# Reshaping a nanobody against a Breoghania Hpt domain-containing protein

The target, an Hpt domain-containing protein from Breoghania: MKMNAKEETEIANPLSELIERHCTTIRQLFAEFRAHYVARSIGEPPGPEVMTALHTLKGSCGTIGFSRLHKKVAALHDQLKAWPQAAAPGAEYERKMAREVAETAAEVDQVRAEDSTLYGKVF

The starting nanobody: EVQLVESGGGLVQPGRSLTLSCAASGFTSSIIARGWYRQAPGKQRELVAAIVLGEIHYADSVKGRFTISRDNAKNSIYLQMNSLRPEDTALYYCAALTRLTLELYWGQGTQVTVSS

This is the structural model for those sequences.
């Protein structure tokens, strides 16, 4: 017989509360990344504001155990970091990265507490 | 061998202070949560204070009186208990939750008795 974390006690399960809060935090961090990303000139590699925001998002995903999303964000971070040395023209790389950003956005939208490797533990 | 060893319990008068210590050893996985629980006779075990992924949490009944801290070099946590009251009388347990195996470990407990 299952009981969810809220039925046990809210005050006695700070890990569960932290996981739930991080779903909102992840969406907010991605929104900050995206705002910086779209503010740059089309075709130009991302600057430090974009890369810092994405690094913060990556760290948050890893810390709370959102493993699938962490892998996706880490891959996006690496691709954007490599952009200045890419052989492809800026417009072509922009289209590629726009697709990767959109795929990441879809995964961010779908993140739930149940996706955390820490989900279901009482502490 | 994984161990959590509590120390520092005892008998004290109301209004006095006590510091509990919990040393951890033998862990092969990082610890994501550490804290103090207590259980008074006839009552359920309750969380007193915890450090969970770097965030500190306190039970309402101890906020402002108790302080949890850690010393990573000694792999230890502490509970500073000030302004002790008779209702703080309990067996205090150290607990730790590991990241990789998600195993919850308990110490043996240390008795705190607050009485005139």
């Amino acid at each position: 017989m299952k009981m969810n974390a809220k039925e046990e006690t809210e005050i006695a399960n700070p890990l569960s509360e932290l996981i739930e809060r991080h779903c909102t935090t992840i969406r907010q961090l991605f929104a900050e990344f995206r705002a910086h990303y779209v503010a740059r000139s089309i075709g130009e590699p991302p600057g430090p504001e974009v890369m810092t925001a994405l690094h913060t998002l990556k760290g948050s995903c890893g810390t709370i155990g959102f493993s699938r999303l962490h892998k996706k964000v880490a891959a996006l971070h690496d691709q954007l970091k490599a952009w200045p040395q890419a052989a492809a023209p800026g417009a072509e790389y922009e289209r590629k990265m726009a697709r990767e950003v959109a795929e990441t956005a879809a995964e961010v939208d779908q993140v739930r507490a149940e996706d955390s490797t820490l989900y279901g533990k009482v502490f | 061998e994984v161990q959590l060893v509590e120390s520092g319990g005892g008998l004290v008068q109301p209004g006095r202070s006590l510091t509990l210590s919990c040393a951890a050893s033998g862990f092969t996985s990082s610890i994501i949560a550490r804290g103090w629980y207590r259980q008074a006779p006839g009552k359920q075990r309750e969380l007193v204070a915890a450090i969970v992924l770097g965030e500190i949490h306190y039970a309402d009944s101890v906020k402002g009186r108790f302080t949890i801290s850690r010393d990573n070099a000694k792999n230890s946590i502490y509970l500073q208990m000030n302004s002790l009251r008779p209702e703080d009388t309990a067996l205090y347990y150290c607990a730790a939750l590991t990241r990789l195996t998600l195993e919850l470990y308990w110490g043996q407990g240390t008795q705190v008795t607050v009485s005139s």

In the starting model, the target's last residue, Phe123, sits among binder Ala33, Tyr37, Ala50, Ala95, Leu97 and Leu104. The binder's CDR2 lies against target Pro14, Leu15 and Leu18, with a salt bridge to Arg21, while CDR3 hydrogen-bonds to target Thr63 and Lys121. Numbering is sequential along each chain and follows no antibody scheme. Every structure and effect on binding here is computed, not measured.

## 1. R99K

Let's talk about R99K, which is predicted to hurt binding. In CDR3, Arg99 hydrogen-bonds to the backbone of target Thr63. Lysine keeps the charge but is shorter and lacks the guanidinium group, so reach or bonding geometry may matter. That remains an inference, since the variant cannot be placed reliably.

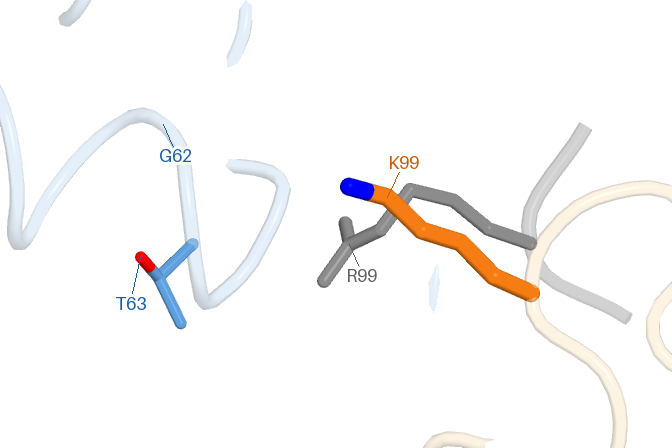
R99K near target Gly62 and Thr63, with the old side chain gray, the new one orange and target residues blue. Only one of the repeated predictions is pictured each time, with dashes for its possible hydrogen bonds; the description keeps to bonds found in a majority of the models.

## 2. A95M

Binding-wise, the A95M variant is predicted to be badly impaired. Ala95, at the base of CDR3, puts its methyl group against target Phe123. The methionine design finds no dependable pose, plausibly because the longer side chain fills space the ring needs.

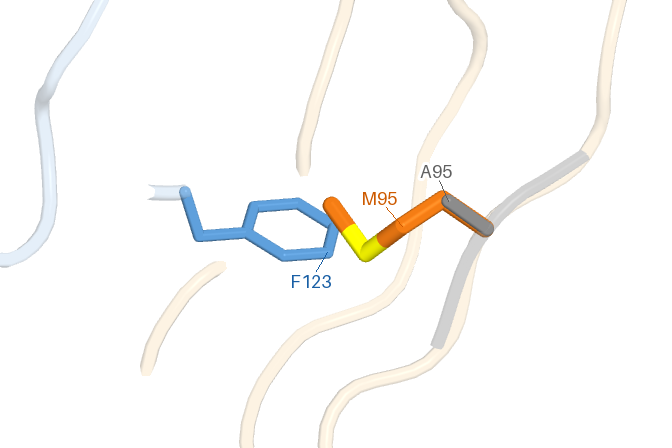
A95M laid onto the earlier pose, beside target Phe123.

## 3. A33V

With A33V applied, modelled binding is sharply reduced. Ala33 in CDR1 also touches target Phe123, and again the binder's position becomes uncertain. Valine adds only two methyl groups, which suggests very little spare room around the ring.

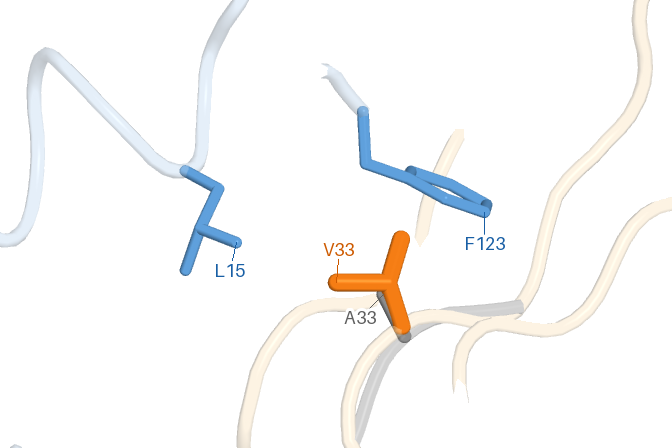
A33V laid onto the earlier pose, with target Leu15 and Phe123.

## 4. H57F

With H57F, the binder ranks alongside the working design in predicted binding. Either ring at this CDR2 position rests against target Pro14, so histidine's polar atoms seem dispensable. Binder Val52 gains contact with target Phe123 without evident benefit, and the starting sequence remains the working design.

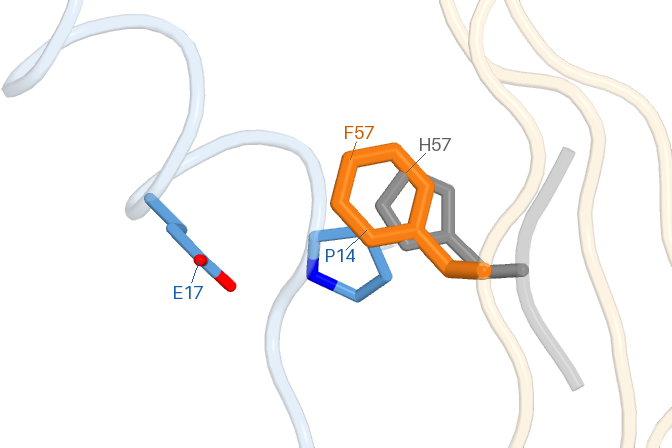
H57F beside target Pro14 and Glu17.

## 5. L102S

With L102S installed, the nanobody is expected to be a better binder. Leu102 in CDR3 lies against target Lys121 and bonds to it through its own backbone, whereas serine only grazes it. However, the backbones of binder Arg99 and Thr101 now bond to that lysine, and framework Leu47 reaches target Phe123. The smaller side chain may let the loop settle around the lysine. This becomes the working design.

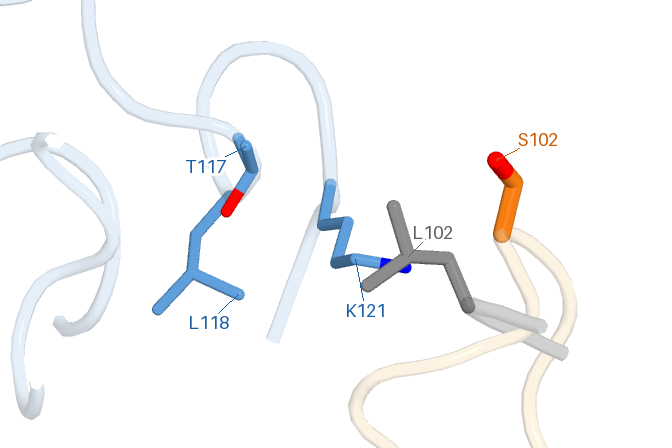
L102S with target Thr117, Leu118 and Lys121.

## 6. A50V + A95L + A96V

Scoring A50V + A95L + A96V predicts far poorer binding. Binder Ala50 in CDR2 and Ala95 in CDR3 both contact target Phe123, while binder Ala96 just brushes it. Enlarging all three leaves no trustworthy pose. Crowding would fit the earlier alanine replacements, although no single change can be blamed.

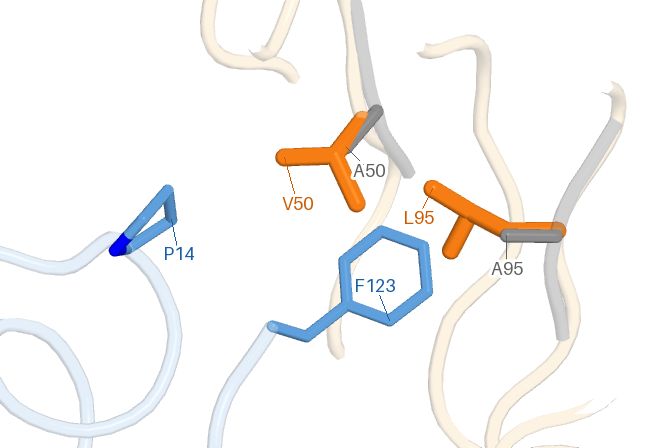
A95L and A50V laid onto the earlier pose, with target Pro14 and Phe123.

## 7. L104I

Next consider L104I, which weakens predicted binding. Both isomers at this CDR3 position lie against target Phe123, so the contacts don't explain the loss. Branching closer to the backbone may fit less comfortably in the loop as it stands.

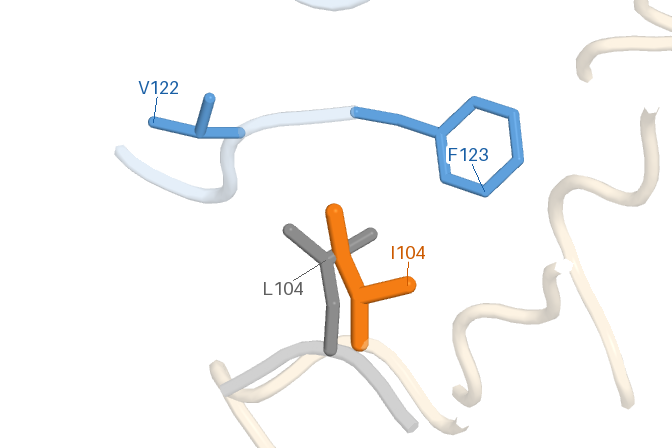
L104I beside target Val122 and Phe123.

## 8. L53F + S102L + L104Q

In computed binding, the L53F + S102L + L104Q variant is severely impaired. In CDR2, Phe53 extends leucine's contact with target Leu18 to Leu15, Thr63, Ile64 and Leu118. Binder Gln104, though, leaves target Phe123 for Val122, bonding to its backbone. Restoring binder Leu102 recovers its own bond to target Lys121 but loses those from binder Arg99 and Thr101. These losses may outweigh the broader packing, though the effects aren't separated.

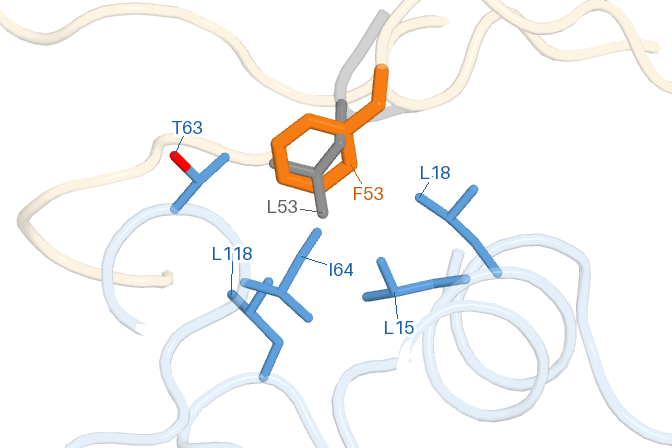
L53F among target Leu15, Leu18, Thr63, Ile64 and Leu118.

## 9. E103R

With E103R applied, predicted binding is roughly maintained. Neither glutamate nor arginine at this CDR3 position makes a lasting target contact, which probably explains why reversing the charge matters so little here. Binder Leu47 slips off target Phe123, and the working design still carries only L102S.

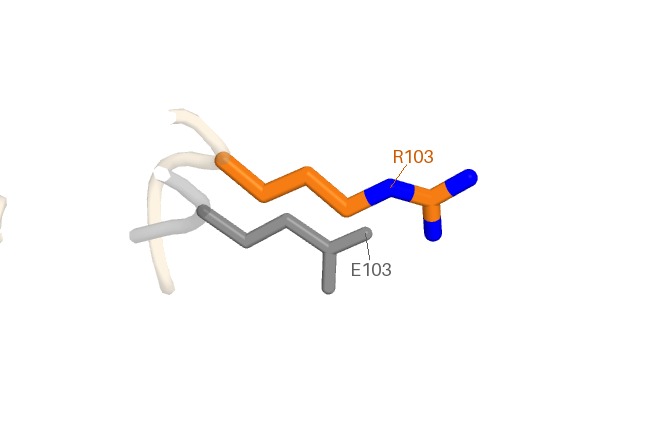
E103R, with no target residue close enough to be drawn.

## 10. L104W

With L104W, the binder is predicted to rank far below the working design. Binder Leu104 contacts target Phe123, and with tryptophan there the complex has no well-defined arrangement. The indole is probably too bulky for this edge of the pocket.

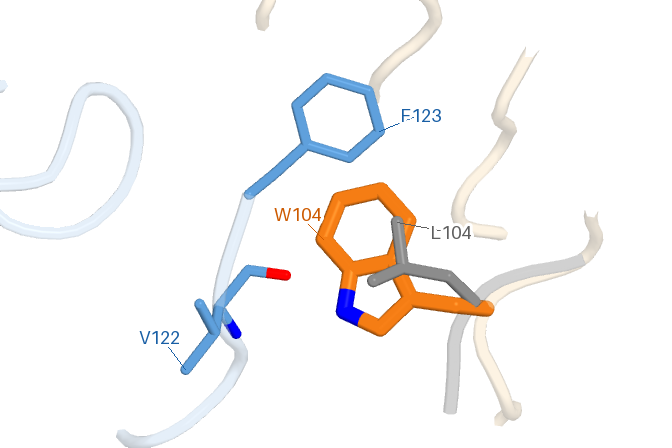
L104W laid onto the earlier pose, with target Val122 and Phe123.

## 11. G35L + T98I + L100Y

With G35L + T98I + L100Y installed, the model predicts a much inferior binder. Beforehand, Gly35 in CDR1 skims target Phe123, and CDR3's Thr98 and Leu100 skim target Lys121. The variant docks differently: its Leu35 and Ile98 hold no steady contacts, while its Tyr100 meets target Gly59, Gly62 and His70, with a backbone-to-backbone hydrogen bond to Gly62. This arrangement appears to be a poor substitute, and any of the replacements could drive it.

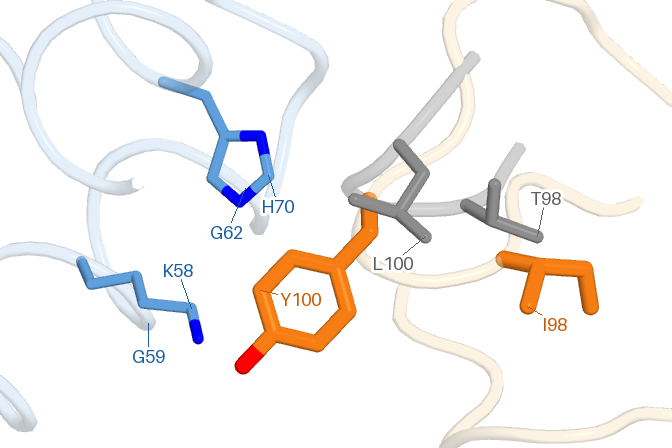
L100Y and T98I, with the old binder laid onto the new pose, near target Lys58, Gly59, Gly62 and His70.

## 12. E55Q + H57V + L104V

Scoring E55Q + H57V + L104V points to poorer predicted binding. In CDR2, Gln55 stays against target Leu18 but loses glutamate's salt bridge to Arg21, and binder Val57 scarcely reaches target Pro14. Binder Val104 still meets target Phe123. Gains elsewhere, including a bond from binder Tyr37 to that phenylalanine's backbone, don't compensate. The missing salt bridge is a reasonable suspect, but it isn't tested alone.

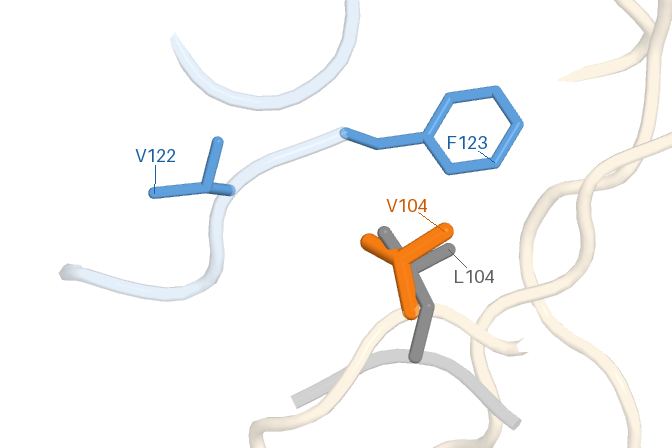
L104V beside target Val122 and Phe123.

## 13. G35L + E55L + L100W

Now take G35L + E55L + L100W, which is predicted to hurt binding greatly. There is no reliable pose from which to read new contacts. Leucine cannot reproduce the salt bridge from binder Glu55 to target Arg21, and the other replacements add bulk where binder Gly35 and Leu100 lightly touch target Phe123 and Lys121, respectively. Both designs containing G35L fare badly, but neither isolates it.

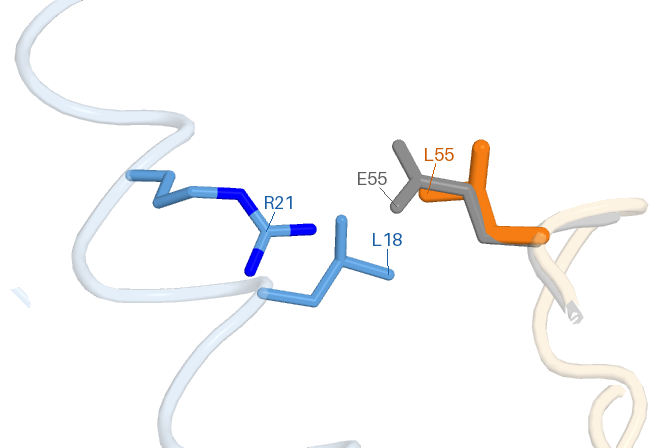
E55L laid onto the earlier pose, with target Leu18 and Arg21.

## 14. H57S + E103R + L104I

Binding-wise, the H57S + E103R + L104I variant is predicted to be improved. Binder Arg103 now engages the target's N-terminal stretch, forming a salt bridge with Glu8, bonding to the Met3 backbone and lying along Asn4 and Ala5. Binder Ile104 keeps target Phe123 and bonds through its backbone to target Glu8. Binder Ser57 and Leu47 are off target Pro14, while framework Tyr37 and Gln44 now meet target Ile11.

Alone, E103R changed little and L104I did harm, so context matters. Serine may free the binder to make these contacts, but H57S is never tried by itself. All three replacements join L102S in the working design.

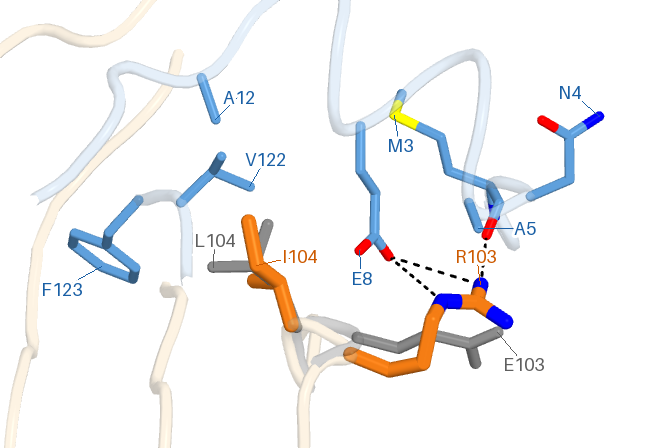
L104I and E103R, with the old binder laid onto the new pose, near target Met3, Asn4, Ala5, Glu8 and Phe123.

## 15. A50M + R99A + I104K

With A50M + R99A + I104K applied, expected binding is greatly reduced, and no convincing pose emerges. Binder Met50 could crowd target Phe123, binder Lys104 would put a charge beside that ring, and binder Ala99 has no side chain able to bond to target Thr63. Each is a plausible liability, but their shares are unknown.

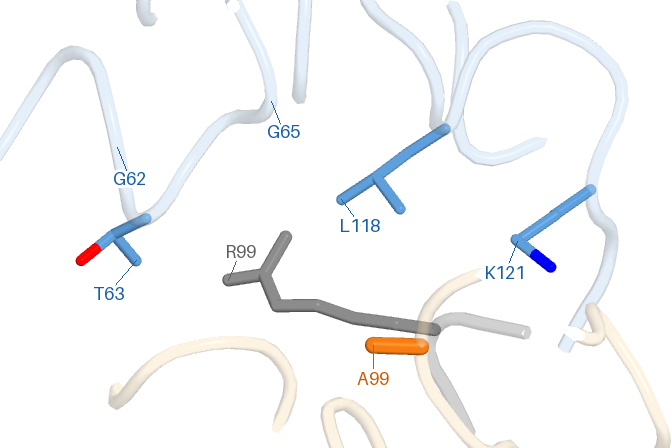
R99A laid onto the earlier pose, near target Gly62, Thr63, Gly65, Leu118 and Lys121.

## 16. L97F + T101S + S102R

With L97F + T101S + S102R, the binder falls far below the working design in predicted binding. Binder Leu97 contacts both Lys121 and Phe123 of the target, the backbone of binder Thr101 bonds to that lysine, and binder Ser102 makes only glancing contacts. The variant's placement is uncertain. Larger side chains at 97 and 102 may disturb this closely fitted part of CDR3.

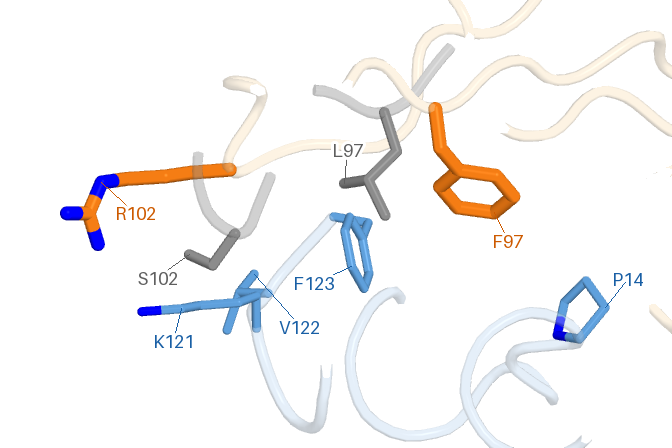
L97F and S102R with target Pro14, Lys121, Val122 and Phe123.

## 17. R99M

With R99M installed, the nanobody is expected to be a weaker binder. Its Met99 keeps the backbone bond to target Lys121 but loses arginine's bond to the target Thr63 backbone. Binder Glu55 also loses a hydrogen bond to target His22. Together with R99K, this suggests that neither charge nor a long chain alone substitutes for the guanidinium.

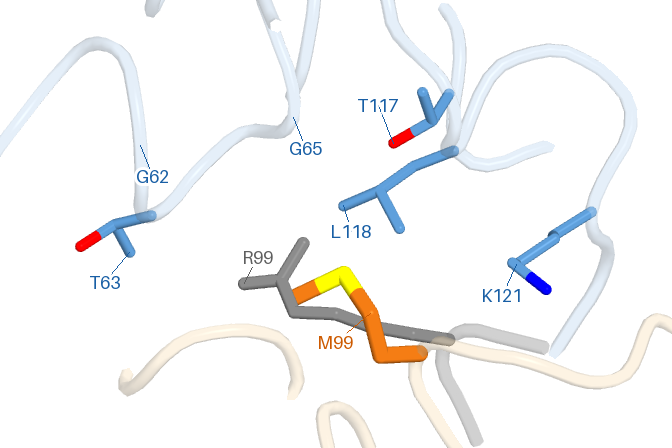
R99M near target Gly62, Thr63, Leu118 and Lys121.

## 18. A96F

Scoring A96F predicts poorer binding. Like alanine, phenylalanine at this CDR3 position hardly reaches target Phe123. Binder Tyr37 regains that ring, but binder Arg103 loses target Met3 and Asn4, and binder Glu55 loses its bond to target His22. The cost seems indirect, perhaps arising from a change in the loop's shape.

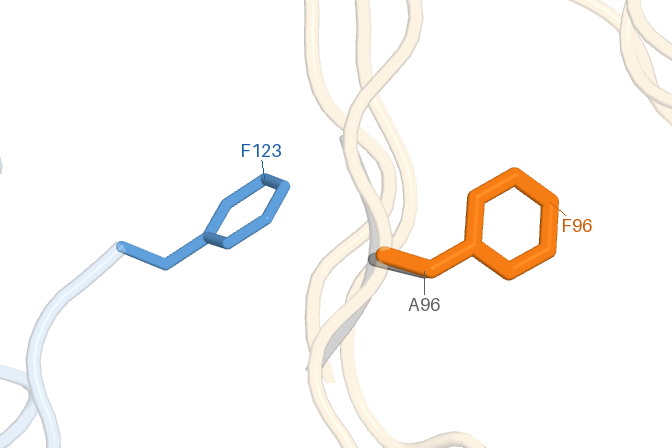
A96F near target Phe123.

## 19. R103F

Let's turn to R103F, which hurts modelled binding. Binder Phe103 keeps none of arginine's contacts with target Met3, Asn4, Ala5 and Glu8. The pose shifts: binder Leu47 and Val52 pick up target Pro14, while framework Gln44 and Arg45 lose target Ile11 and Met3, respectively. Arginine's charge and hydrogen-bond donors seem to anchor the N-terminal contacts in this background, and the working design keeps it.

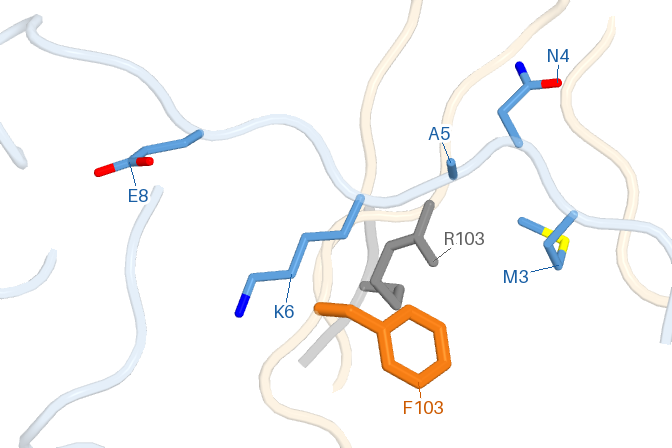
R103F with target Met3, Asn4, Ala5, Lys6 and Glu8.

## The resulting design and what the target wants

The best design carries H57S + L102S + E103R + L104I: EVQLVESGGGLVQPGRSLTLSCAASGFTSSIIARGWYRQAPGKQRELVAAIVLGEISYADSVKGRFTISRDNAKNSIYLQMNSLRPEDTALYYCAALTRLTSRIYWGQGTQVTVSS

Its predicted binding is far better than that of the starting nanobody, with moderate confidence in the modelled interface.

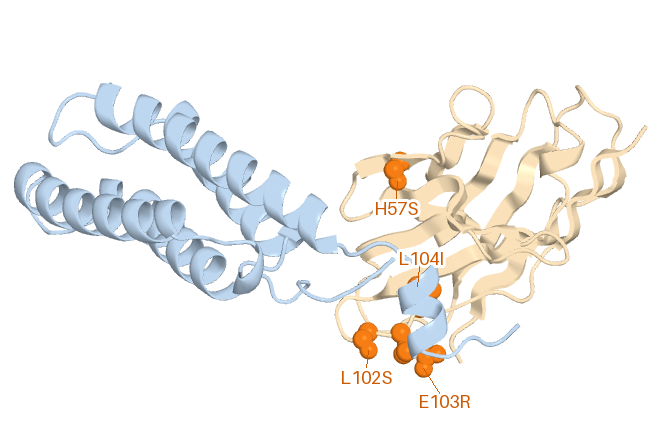
The whole final complex, with the target pale blue, the binder pale orange and side chains that differ from the start as orange spheres.

The predictions favor a snug, nonpolar pocket for target Phe123, built from small binder residues at 33, 50 and 95 and medium aliphatic ones at 97 and 104. Leucine does better than isoleucine at 104 in the single comparison, and isoleucine is favored only in company with binder Ser57 and Arg103.

Around that pocket, they favor serine at binder position 102, with the neighboring backbone bonding to target Lys121, and arginine at 99 to reach the target Thr63 backbone. In the final combination, binder Arg103 pairs with target Glu8, while framework Tyr37, Gln44, Arg45 and Trp106 gather around target Ile11. In CDR2, hydrophobic Val52 and Leu53 cover target Leu18, and binder Glu55 meets target Arg21 and His22, so an acid there looks worth keeping, although it is only ever replaced alongside other residues.

The predictions argue against adding bulk in or beside the Phe123 pocket and against giving up either arginine at binder positions 99 and 103. Nor do they reward extra contacts for their own sake: designs in which a new aromatic side chain reaches more of the target can still fare far worse when the grip on its C-terminal tail changes.